The target is the ribosome-associated L7Ae-like protein from Bacillota.

Target sequence: MVERLKSAKKKTVGTKQTIKAVEKGEAKVVFIARDAEKHIVAPLEKLCSERSIEVVYIDSMKQLGEICGIEVGAASAAIL

Starting antibody Fv, numbered sequentially along each chain: VH: QITLKESGPTLVKPTQTLTLTCTVSGFSLTRYNIHWIRQPPGKALEWLGVIWLDGDKDYNAAFMSRLTITKDNSKNQVVLTMNNMDPVDTATYYCARTFFIDDIADYWGQGTLVTVSS VL: DIQMTQSPSSLSASVGDRVTITCKASQDIYYMLAWYQQKPGKAPKLLIYDAISRETGVPDRFSGSGYGTDFTFTISSLQPEDIATYFCQQDFSYPWTFGQGTKLEIK

The two are predicted to dock like this:
């Protein structure tokens, strides 16, 4: 699954954009960093559960940022 | 070191087209979205639209028929064009940036007052 | 569009007072709310983002709380330099919408 996120041409990076994509029904798989701030990612987790969206957990925000090819950590991301 | 600066005419006549340029420094337009927001005198701020790092755009439906946002990454410039100006469009116009993974407007330009009158 | 209703519209307080401003969204915006300070003739300055997070360089007397539709901005001990208009903004959906502002004055 991580390899699919790395190579995905259509993705969101960051929790706000990921929540918006799930709200629109555009997200296929959501990724969440285990060390992300709870108040930021808890709404996304709930929304994914309600919408039956697959969630994949990544060990850290640093790791998820690297997977997404950005210079900063990311709390969450999605494949669209 | 991070700056945004709005420039363009400060006075336009009704029906004319407004063109404003946001010139940025200290960051790349390939990593940040640029928003245009205006503030009529004594009133709340109004969001006009955004141009994304990849050139995609979102416009406020109230303005979209007469609003165009474009950019040139190599010139560090984002251009707002608004057709058919009316006296009610008199406002201070701001550009602001957000990092592409969130919608946090951490830096704003100083703003430019545009007056629309005969 | 999401309506942001801010209260009070104006407020007068003394130096050292605790100041509280509220903002209500017309629908659930999760944590996607920011607070700004705006002084006359100046651009808005971001103080709080994501409802509770303080922007870099913002004094710790400024804080935010809330989730969903009801949000609160607090100045724990008012200082003379805090004279300004304060307003909230939702960034959950476009168009961004802003509260009408609270004008804060010193007695």
């Amino acid at each position: 699954m991580v390899e699919r996120l790395k190579s995905a041409k259509k993705k969101t990076v960051g929790t706000k954009q990921t929540i918006k994509a799930v709200e629109k029904g555009e997200a296929k798989v959501v990724f969440i960093a285990r060390d992300a701030e709870k108040h930021i990612v808890a709404p996304l987790e709930k929304l994914c559960s309600e919408r039956s969206i697959e969630v994949v957990y990544i060990d850290s925000m640093k790791q998820l940022g690297e997977i997404c090819g950005i210079e900063v950590g990311a709390a969450s991301a999605a494949i669209l | 070191q991070i700056t945004l600066k709005e420039s363009g005419p400060t006075l336009v006549k009704p029906t004319q087209t407004l063109t404003l340029t946001c010139t940025v420094s200290g960051f790349s337009l390939t990593r940040y979205n640029i928003h245009w927001i205006r503030q009529p005198p004594g009133k709340a701020l109004e969001w006009l639209g955004v141009i994304w790092l990849d050139g995609d755009k979102d416009y406020n439906a109230a303005f979209m028929s007469r609003l165009t946002i474009t950019k040139d990454n190599s010139k560090n410039q984002v251009v707002l064009t608004m057709n058919n100006m009316d006296p009610v469009d008199t406002a201070t116009y701001y550009c602001a940036r957000t990092f592409f993974i969130d919608d946090i407007a951490d830096y704003w330009g100083q703003g430019t007052l545009v007056t629309v009158s005969s | 569009d999401i309506q942001m209703t801010q209260s009070p519209s104006s407020l007068s307080a003394s130096v050292g007072d605790r100041v509280t401003i509220t903002c209500k969204a017309s629908q659930d915006i999760y944590y996607m709310l920011a607070w700004y300070q705006q002084k006359p003739g100046k651009a808005p300055k971001l103080l709080i983002y994501d409802a509770i997070s303080r922007e870099t360089g913002v004094p710790d007397r400024f804080s935010g709380s809330g989730y969903g539709t009801d949000f609160t901005f607090t100045i724990s001990s008012l200082q003379p330099e805090d004279i300004a208009t304060y307003f909230c903004q939702q960034d959950f959906s476009y168009p961004w919408t802003f509260g009408q502002g609270t004008k804060l004055e010193i007695k």

All the structures and binding effects here come from computation, not from experiment.

## Variant 1: H:D102Y

The first mutation, H:D102Y in CDR-H3, leaves predicted binding about the same. (H: and L: mark the antibody's heavy and light chains; unprefixed residues belong to the target.) The aspartate only grazes Q17, and the tyrosine only grazes M61 and G73. Nearby contacts shuffle, with H:D103 moving its salt bridge from K20 to K16, for no net gain. The starting design remains the baseline, the best design so far.

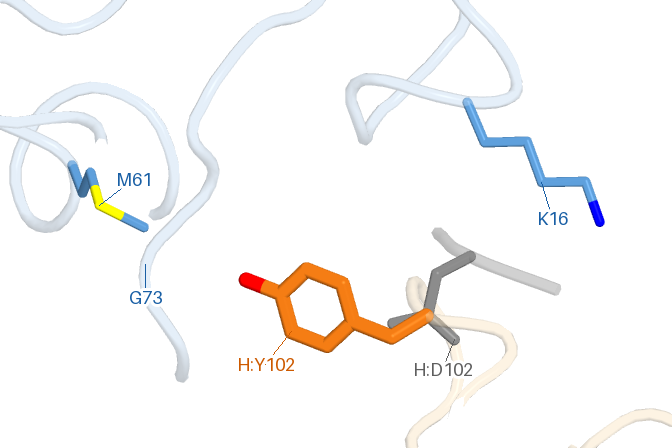
H:D102Y near target K16, M61 and G73, with the old side chain in gray, the new one in orange and target residues in blue. In every panel, a dashed line is a polar contact in that particular model; the text follows the consensus of the predictions, so the two can differ.

## Variant 2: L:M32L

With L:M32L in CDR-L1, the modelled interaction gets much weaker. The methionine rests against K16 and I19 on a target helix, while the leucine variant has no reliable binding pose. Both side chains are hydrophobic, so the site probably depends on methionine's slim, flexible shape.

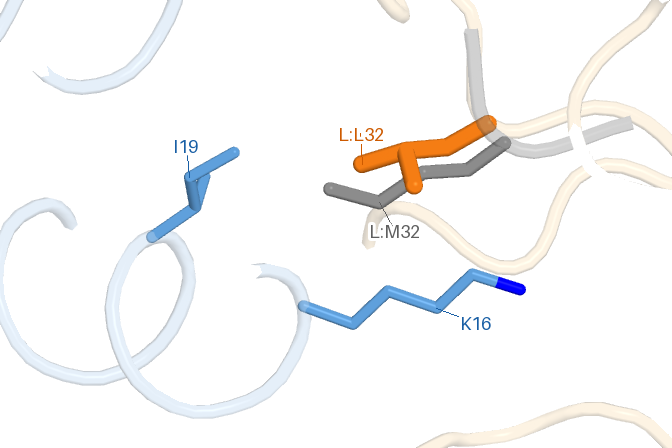
L:M32L beside target K16 and I19.

## Variant 3: H:I101Y

H:I101Y in CDR-H3 gives a poorer predicted binder. The isoleucine nestles against V13 and I70. Tyrosine keeps both and also reaches G14 and V72, so lost contacts are not the explanation. A compact aliphatic group may simply suit this hydrophobic patch better than a large ring with a polar tip.

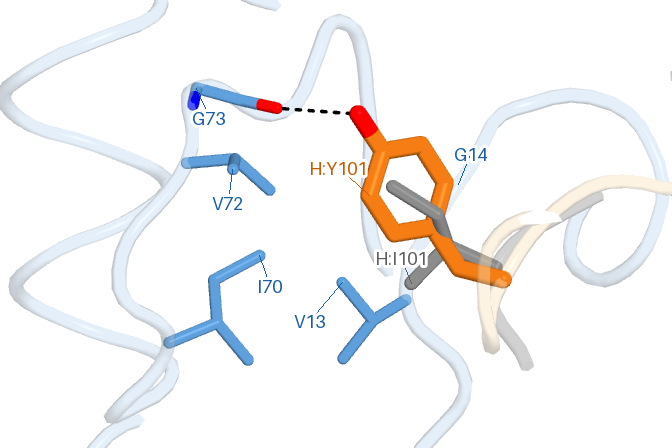
H:I101Y among target V13, G14, I70, V72 and G73.

## Variant 4: H:D103Y

H:D103Y, also in CDR-H3, makes the modelled interaction stronger. Aspartate's salt bridge to K20 gives way to a ring that lies against K16 and Q17 and hydrogen-bonds to Q17. Elsewhere, L:D50 gains a backbone hydrogen bond with H39, while L:D91 loses one with K20, along with its K16 packing. Covering the helix surface plausibly outweighs the lost charge pair. This variant becomes the baseline.

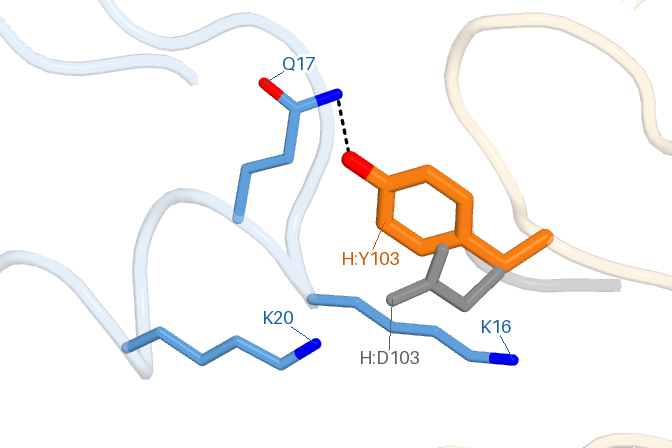
H:D103Y with target K16, Q17 and K20.

## Variant 5: L:Y31F

The CDR-L1 variant L:Y31F is expected to be a weaker binder. Tyrosine touches K16, I40 and P43; phenylalanine keeps the first two but trades P43 for T15 and I19. The hydroxyl may help hold the ring where it spans both target helices.

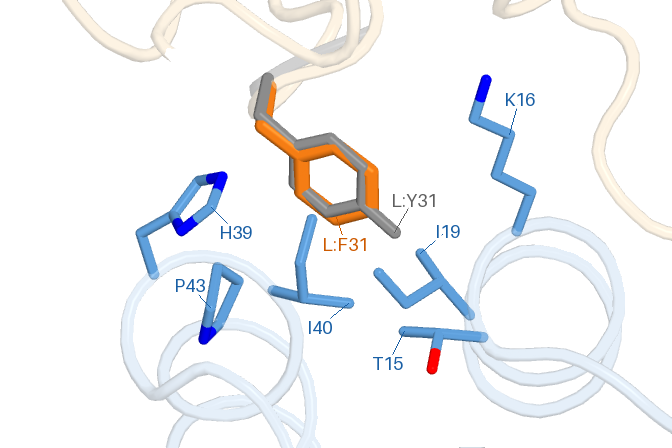
L:Y31F amid target T15, K16, I19, H39, I40 and P43.

## Variant 6: H:F99Y

Adding a hydroxyl in CDR-H3 with H:F99Y weakens the modelled interaction. Either ring sits against V72, though L:Y30 loses touch with P43 in the variant. The local contacts reveal little, but a polar group could be costly beside a hydrophobic valine.

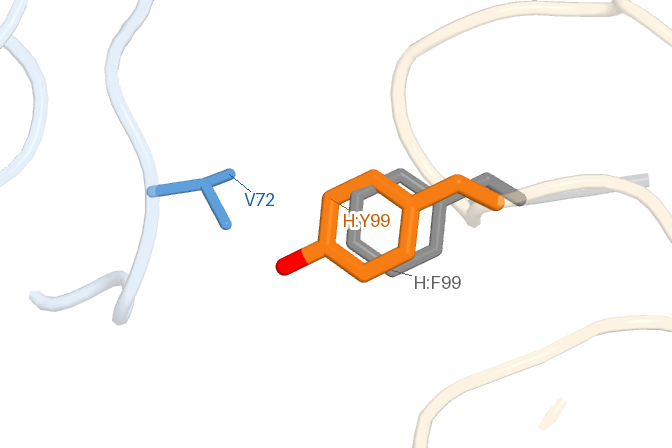
H:F99Y next to target V72.

## Variant 7: H:F100K/L:D91H

Changing both CDR3 loops with H:F100K/L:D91H produces a far poorer predicted binder. In the baseline, H:F100 leans on I70 and L:D91 forms a salt bridge with K16. The variant, which cannot be placed with confidence, gives up both a hydrophobic ring and a negative charge, and their effects can't be separated here.

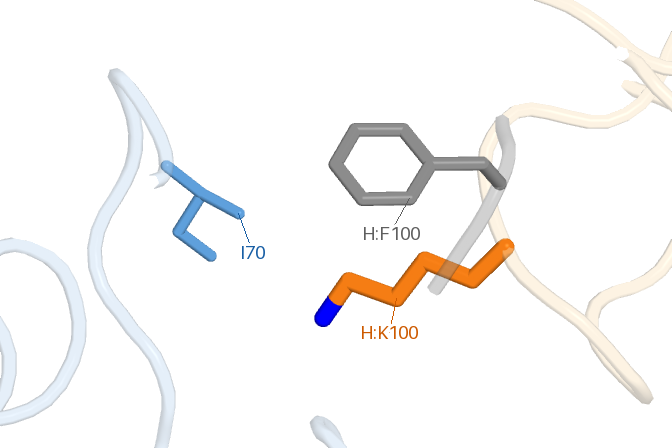
H:F100K near target I70, with the variant overlaid on the baseline pose.

## Variant 8: L:S93E

Predicted binding is essentially unchanged by L:S93E in CDR-L3. Serine and glutamate alike just brush K20, and no salt bridge appears. An opposite charge in the neighborhood is apparently not enough, and the serine stays.

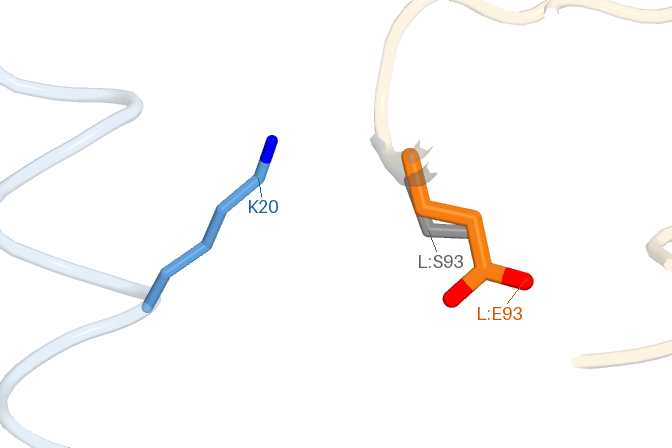
L:S93E near target K20.

## Variant 9: L:I52E

The modelled interaction gets far weaker with L:I52E in CDR-L2. Isoleucine offers a nonpolar surface to the target's H39, and with glutamate no dependable pose emerges. A likely cost is pulling a charged group out of water into a spot suited to hydrophobic packing.

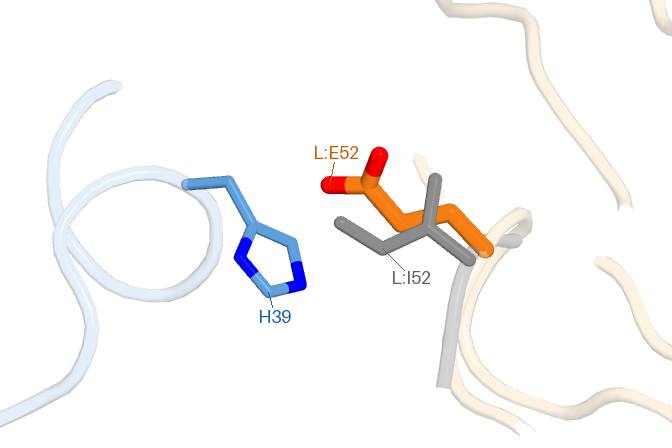
L:I52E beside target H39.

## Variant 10: L:M32D

L:M32D is expected to be a much weaker binder. Methionine's contacts with K16 and I19 give way to an uncertain pose. Aspartate might seem a natural partner for lysine, but this CDR-L1 position probably needs to reach and cover the hydrocarbon parts of those two residues.

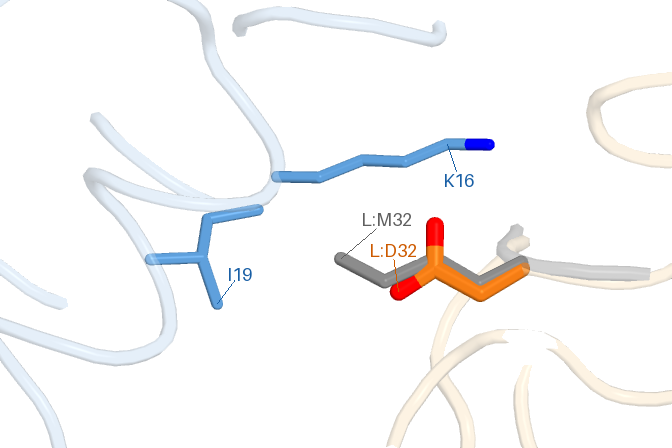
L:M32D superimposed on the baseline pose, with target K16 and I19.

## Variant 11: H:F100R

H:F100R in CDR-H3 makes a poorer predicted binder. Arginine still lies against I70, as phenylalanine does, but a flexible, charged chain is presumably a worse match for isoleucine than a nonpolar ring. A contact can survive while its quality drops.

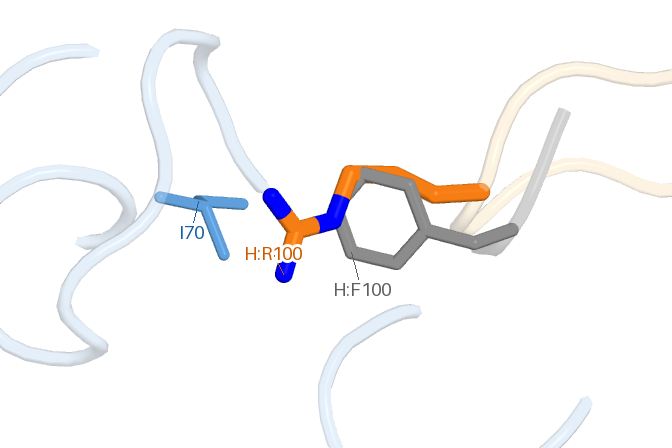
H:F100R next to target I70.

## Variant 12: H:Y103W/L:F92D

With H:Y103W/L:F92D, one mutation in each CDR3, the modelled interaction weakens sharply. Beforehand, H:Y103 engages K16 and Q17, while L:F92 meets K20 through packing and a backbone hydrogen bond. Afterward there is no trustworthy pose. Tryptophan's bulk, the loss of the light-chain ring, or both could be responsible.

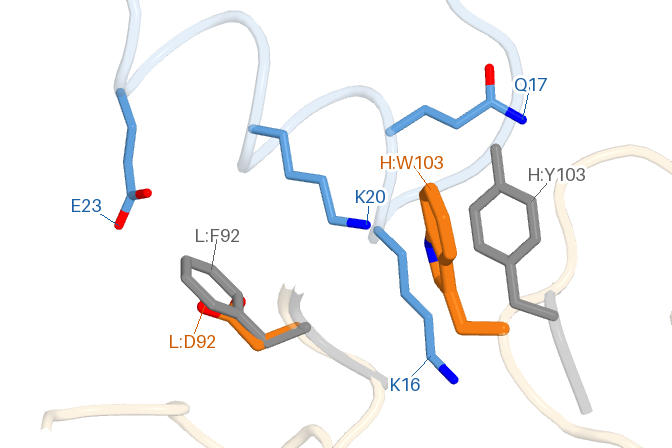
H:Y103W/L:F92D laid over the baseline pose, with target K16, Q17, K20 and E23.

## Variant 13: L:F92Y

L:F92Y in CDR-L3 yields a better predicted binder. Tyrosine preserves phenylalanine's packing and backbone hydrogen bond with K20, then adds packing and a hydrogen bond with E23. Unlike in H:F99Y, the new hydroxyl has a polar partner within reach, which likely explains the gain. The mutation joins H:D103Y in the baseline.

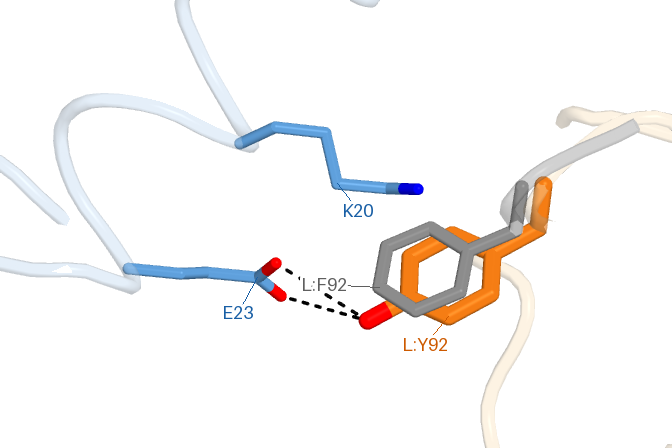
L:F92Y with target K20 and E23.

## Variant 14: L:M32W

Enlarging the CDR-L1 methionine with L:M32W gives a far poorer predicted binder. No convincing pose remains, perhaps because the rigid indole cannot fit where methionine meets K16 and I19. Branched, charged and bulky replacements have now all fared badly here.

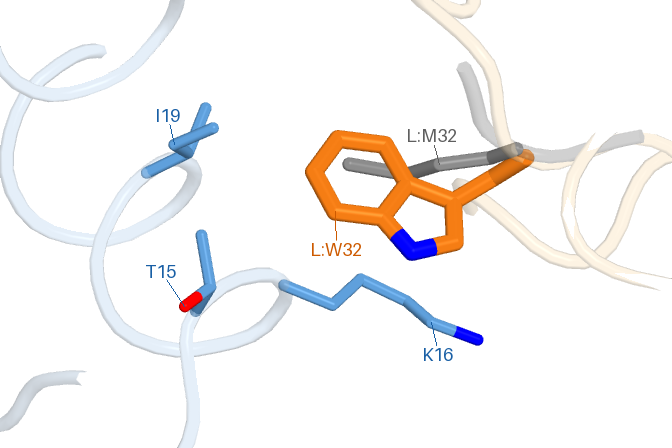
L:M32W beside target T15, K16 and I19.

## Variant 15: L:Y31K

L:Y31K in CDR-L1 greatly weakens the modelled interaction. The baseline tyrosine spans K16, H39, I40 and P43, whereas the lysine variant's placement is unresolved. Lysine lacks the ring's broad face, and its charge may be repelled by K16.

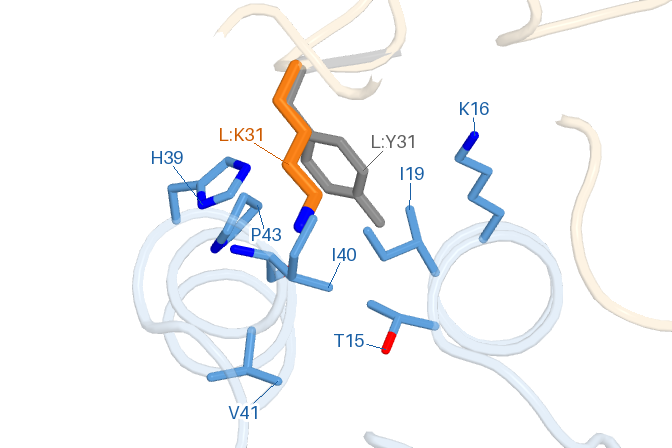
L:Y31K overlaid on the baseline pose, among target T15, K16, I19, H39, I40, V41 and P43.

## Variant 16: L:D50H

The CDR-L2 variant L:D50H is expected to be a far weaker binder. Aspartate makes a salt bridge with K16, forms a backbone hydrogen bond with H39 and touches I40. With the larger, mostly neutral histidine, the antibody has no well-defined pose, suggesting that a small acid matters here.

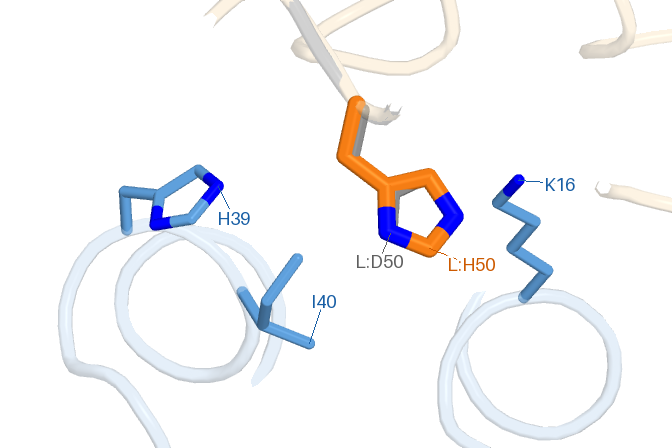
L:D50H placed on the baseline pose, with target K16, H39 and I40.

## Variant 17: H:W52E/H:A105M

H:W52E/H:A105M, in CDR-H2 and CDR-H3 respectively, is expected to be a stronger binder. Although H:W52 touches Q17 in the starting design, neither position contacts the target consistently in the baseline or in this variant. The contacts don't explain the gain, and neither mutation can be credited alone. Both enter the baseline.

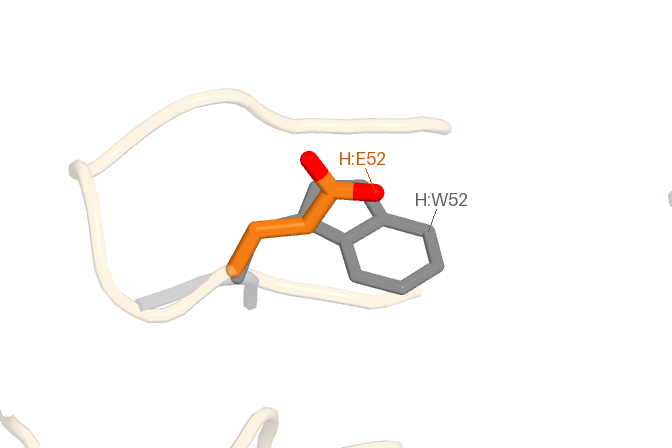
H:W52E, with no target residue near enough to draw.

## Variant 18: L:D91G

After L:D91G in CDR-L3, the modelled interaction is much weaker. Aspartate both rests against K16 and pairs with its charge; glycine has no side chain for either job, and the pose becomes unreliable. Extra loop flexibility may add to the cost. The aspartate stays.

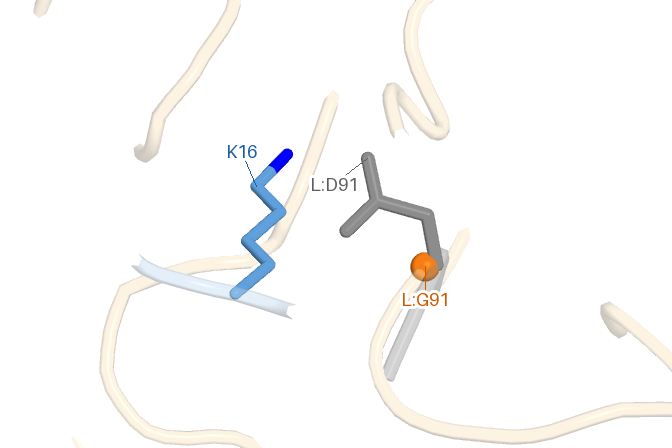
L:D91G superimposed on the baseline pose, near target K16.

## What this target wants

The best design is variant 17, which carries H:W52E/H:D103Y/H:A105M/L:F92Y. It is a far better predicted binder than the starting antibody, and its interface is modelled with confidence.

Final sequence: VH: QITLKESGPTLVKPTQTLTLTCTVSGFSLTRYNIHWIRQPPGKALEWLGVIELDGDKDYNAAFMSRLTITKDNSKNQVVLTMNNMDPVDTATYYCARTFFIDYIMDYWGQGTLVTVSS VL: DIQMTQSPSSLSASVGDRVTITCKASQDIYYMLAWYQQKPGKAPKLLIYDAISRETGVPDRFSGSGYGTDFTFTISSLQPEDIATYFCQQDYSYPWTFGQGTKLEIK

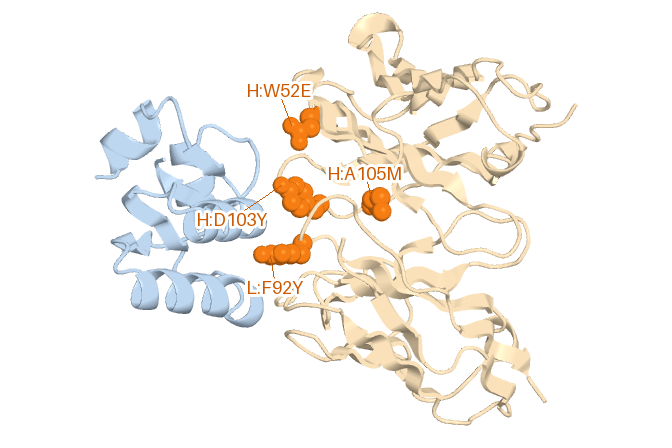
The final complex, with the target in pale blue, the antibody in pale orange and side chains that differ from the start as orange spheres.

The predictions favor a binder that surrounds the target's K16. Aspartates at L:D50 and L:D91 pair with its charge, while L:Y31, L:M32 and H:Y103 line its side chain. L:M32 appears to need a slender, nonpolar shape, and L:Y31 both its ring and its hydroxyl. Along the same helix, tyrosines suit the polar residues: H:Y103 covers Q17, though their hydrogen bond is absent from the final model, and L:Y30 and L:Y92 hydrogen-bond to E23.

Elsewhere the models mostly prefer nonpolar packing. The plain rings of H:F99 and H:F100 and the compact H:I101 cover the patch formed by V13, I70 and V72, beside a salt bridge from H:R31 to E71. On the other helix, L:I52 meets H39 and the framework residue L:Y67 meets P43.

The predictions argue against removing either acid around K16, replacing L:M32, or putting charges at the packing positions L:Y31, L:I52 and H:F100. Tyrosine is a favorable addition where it can both pack and reach a polar partner, but is best avoided at H:F99 and H:I101, which face hydrophobic surface.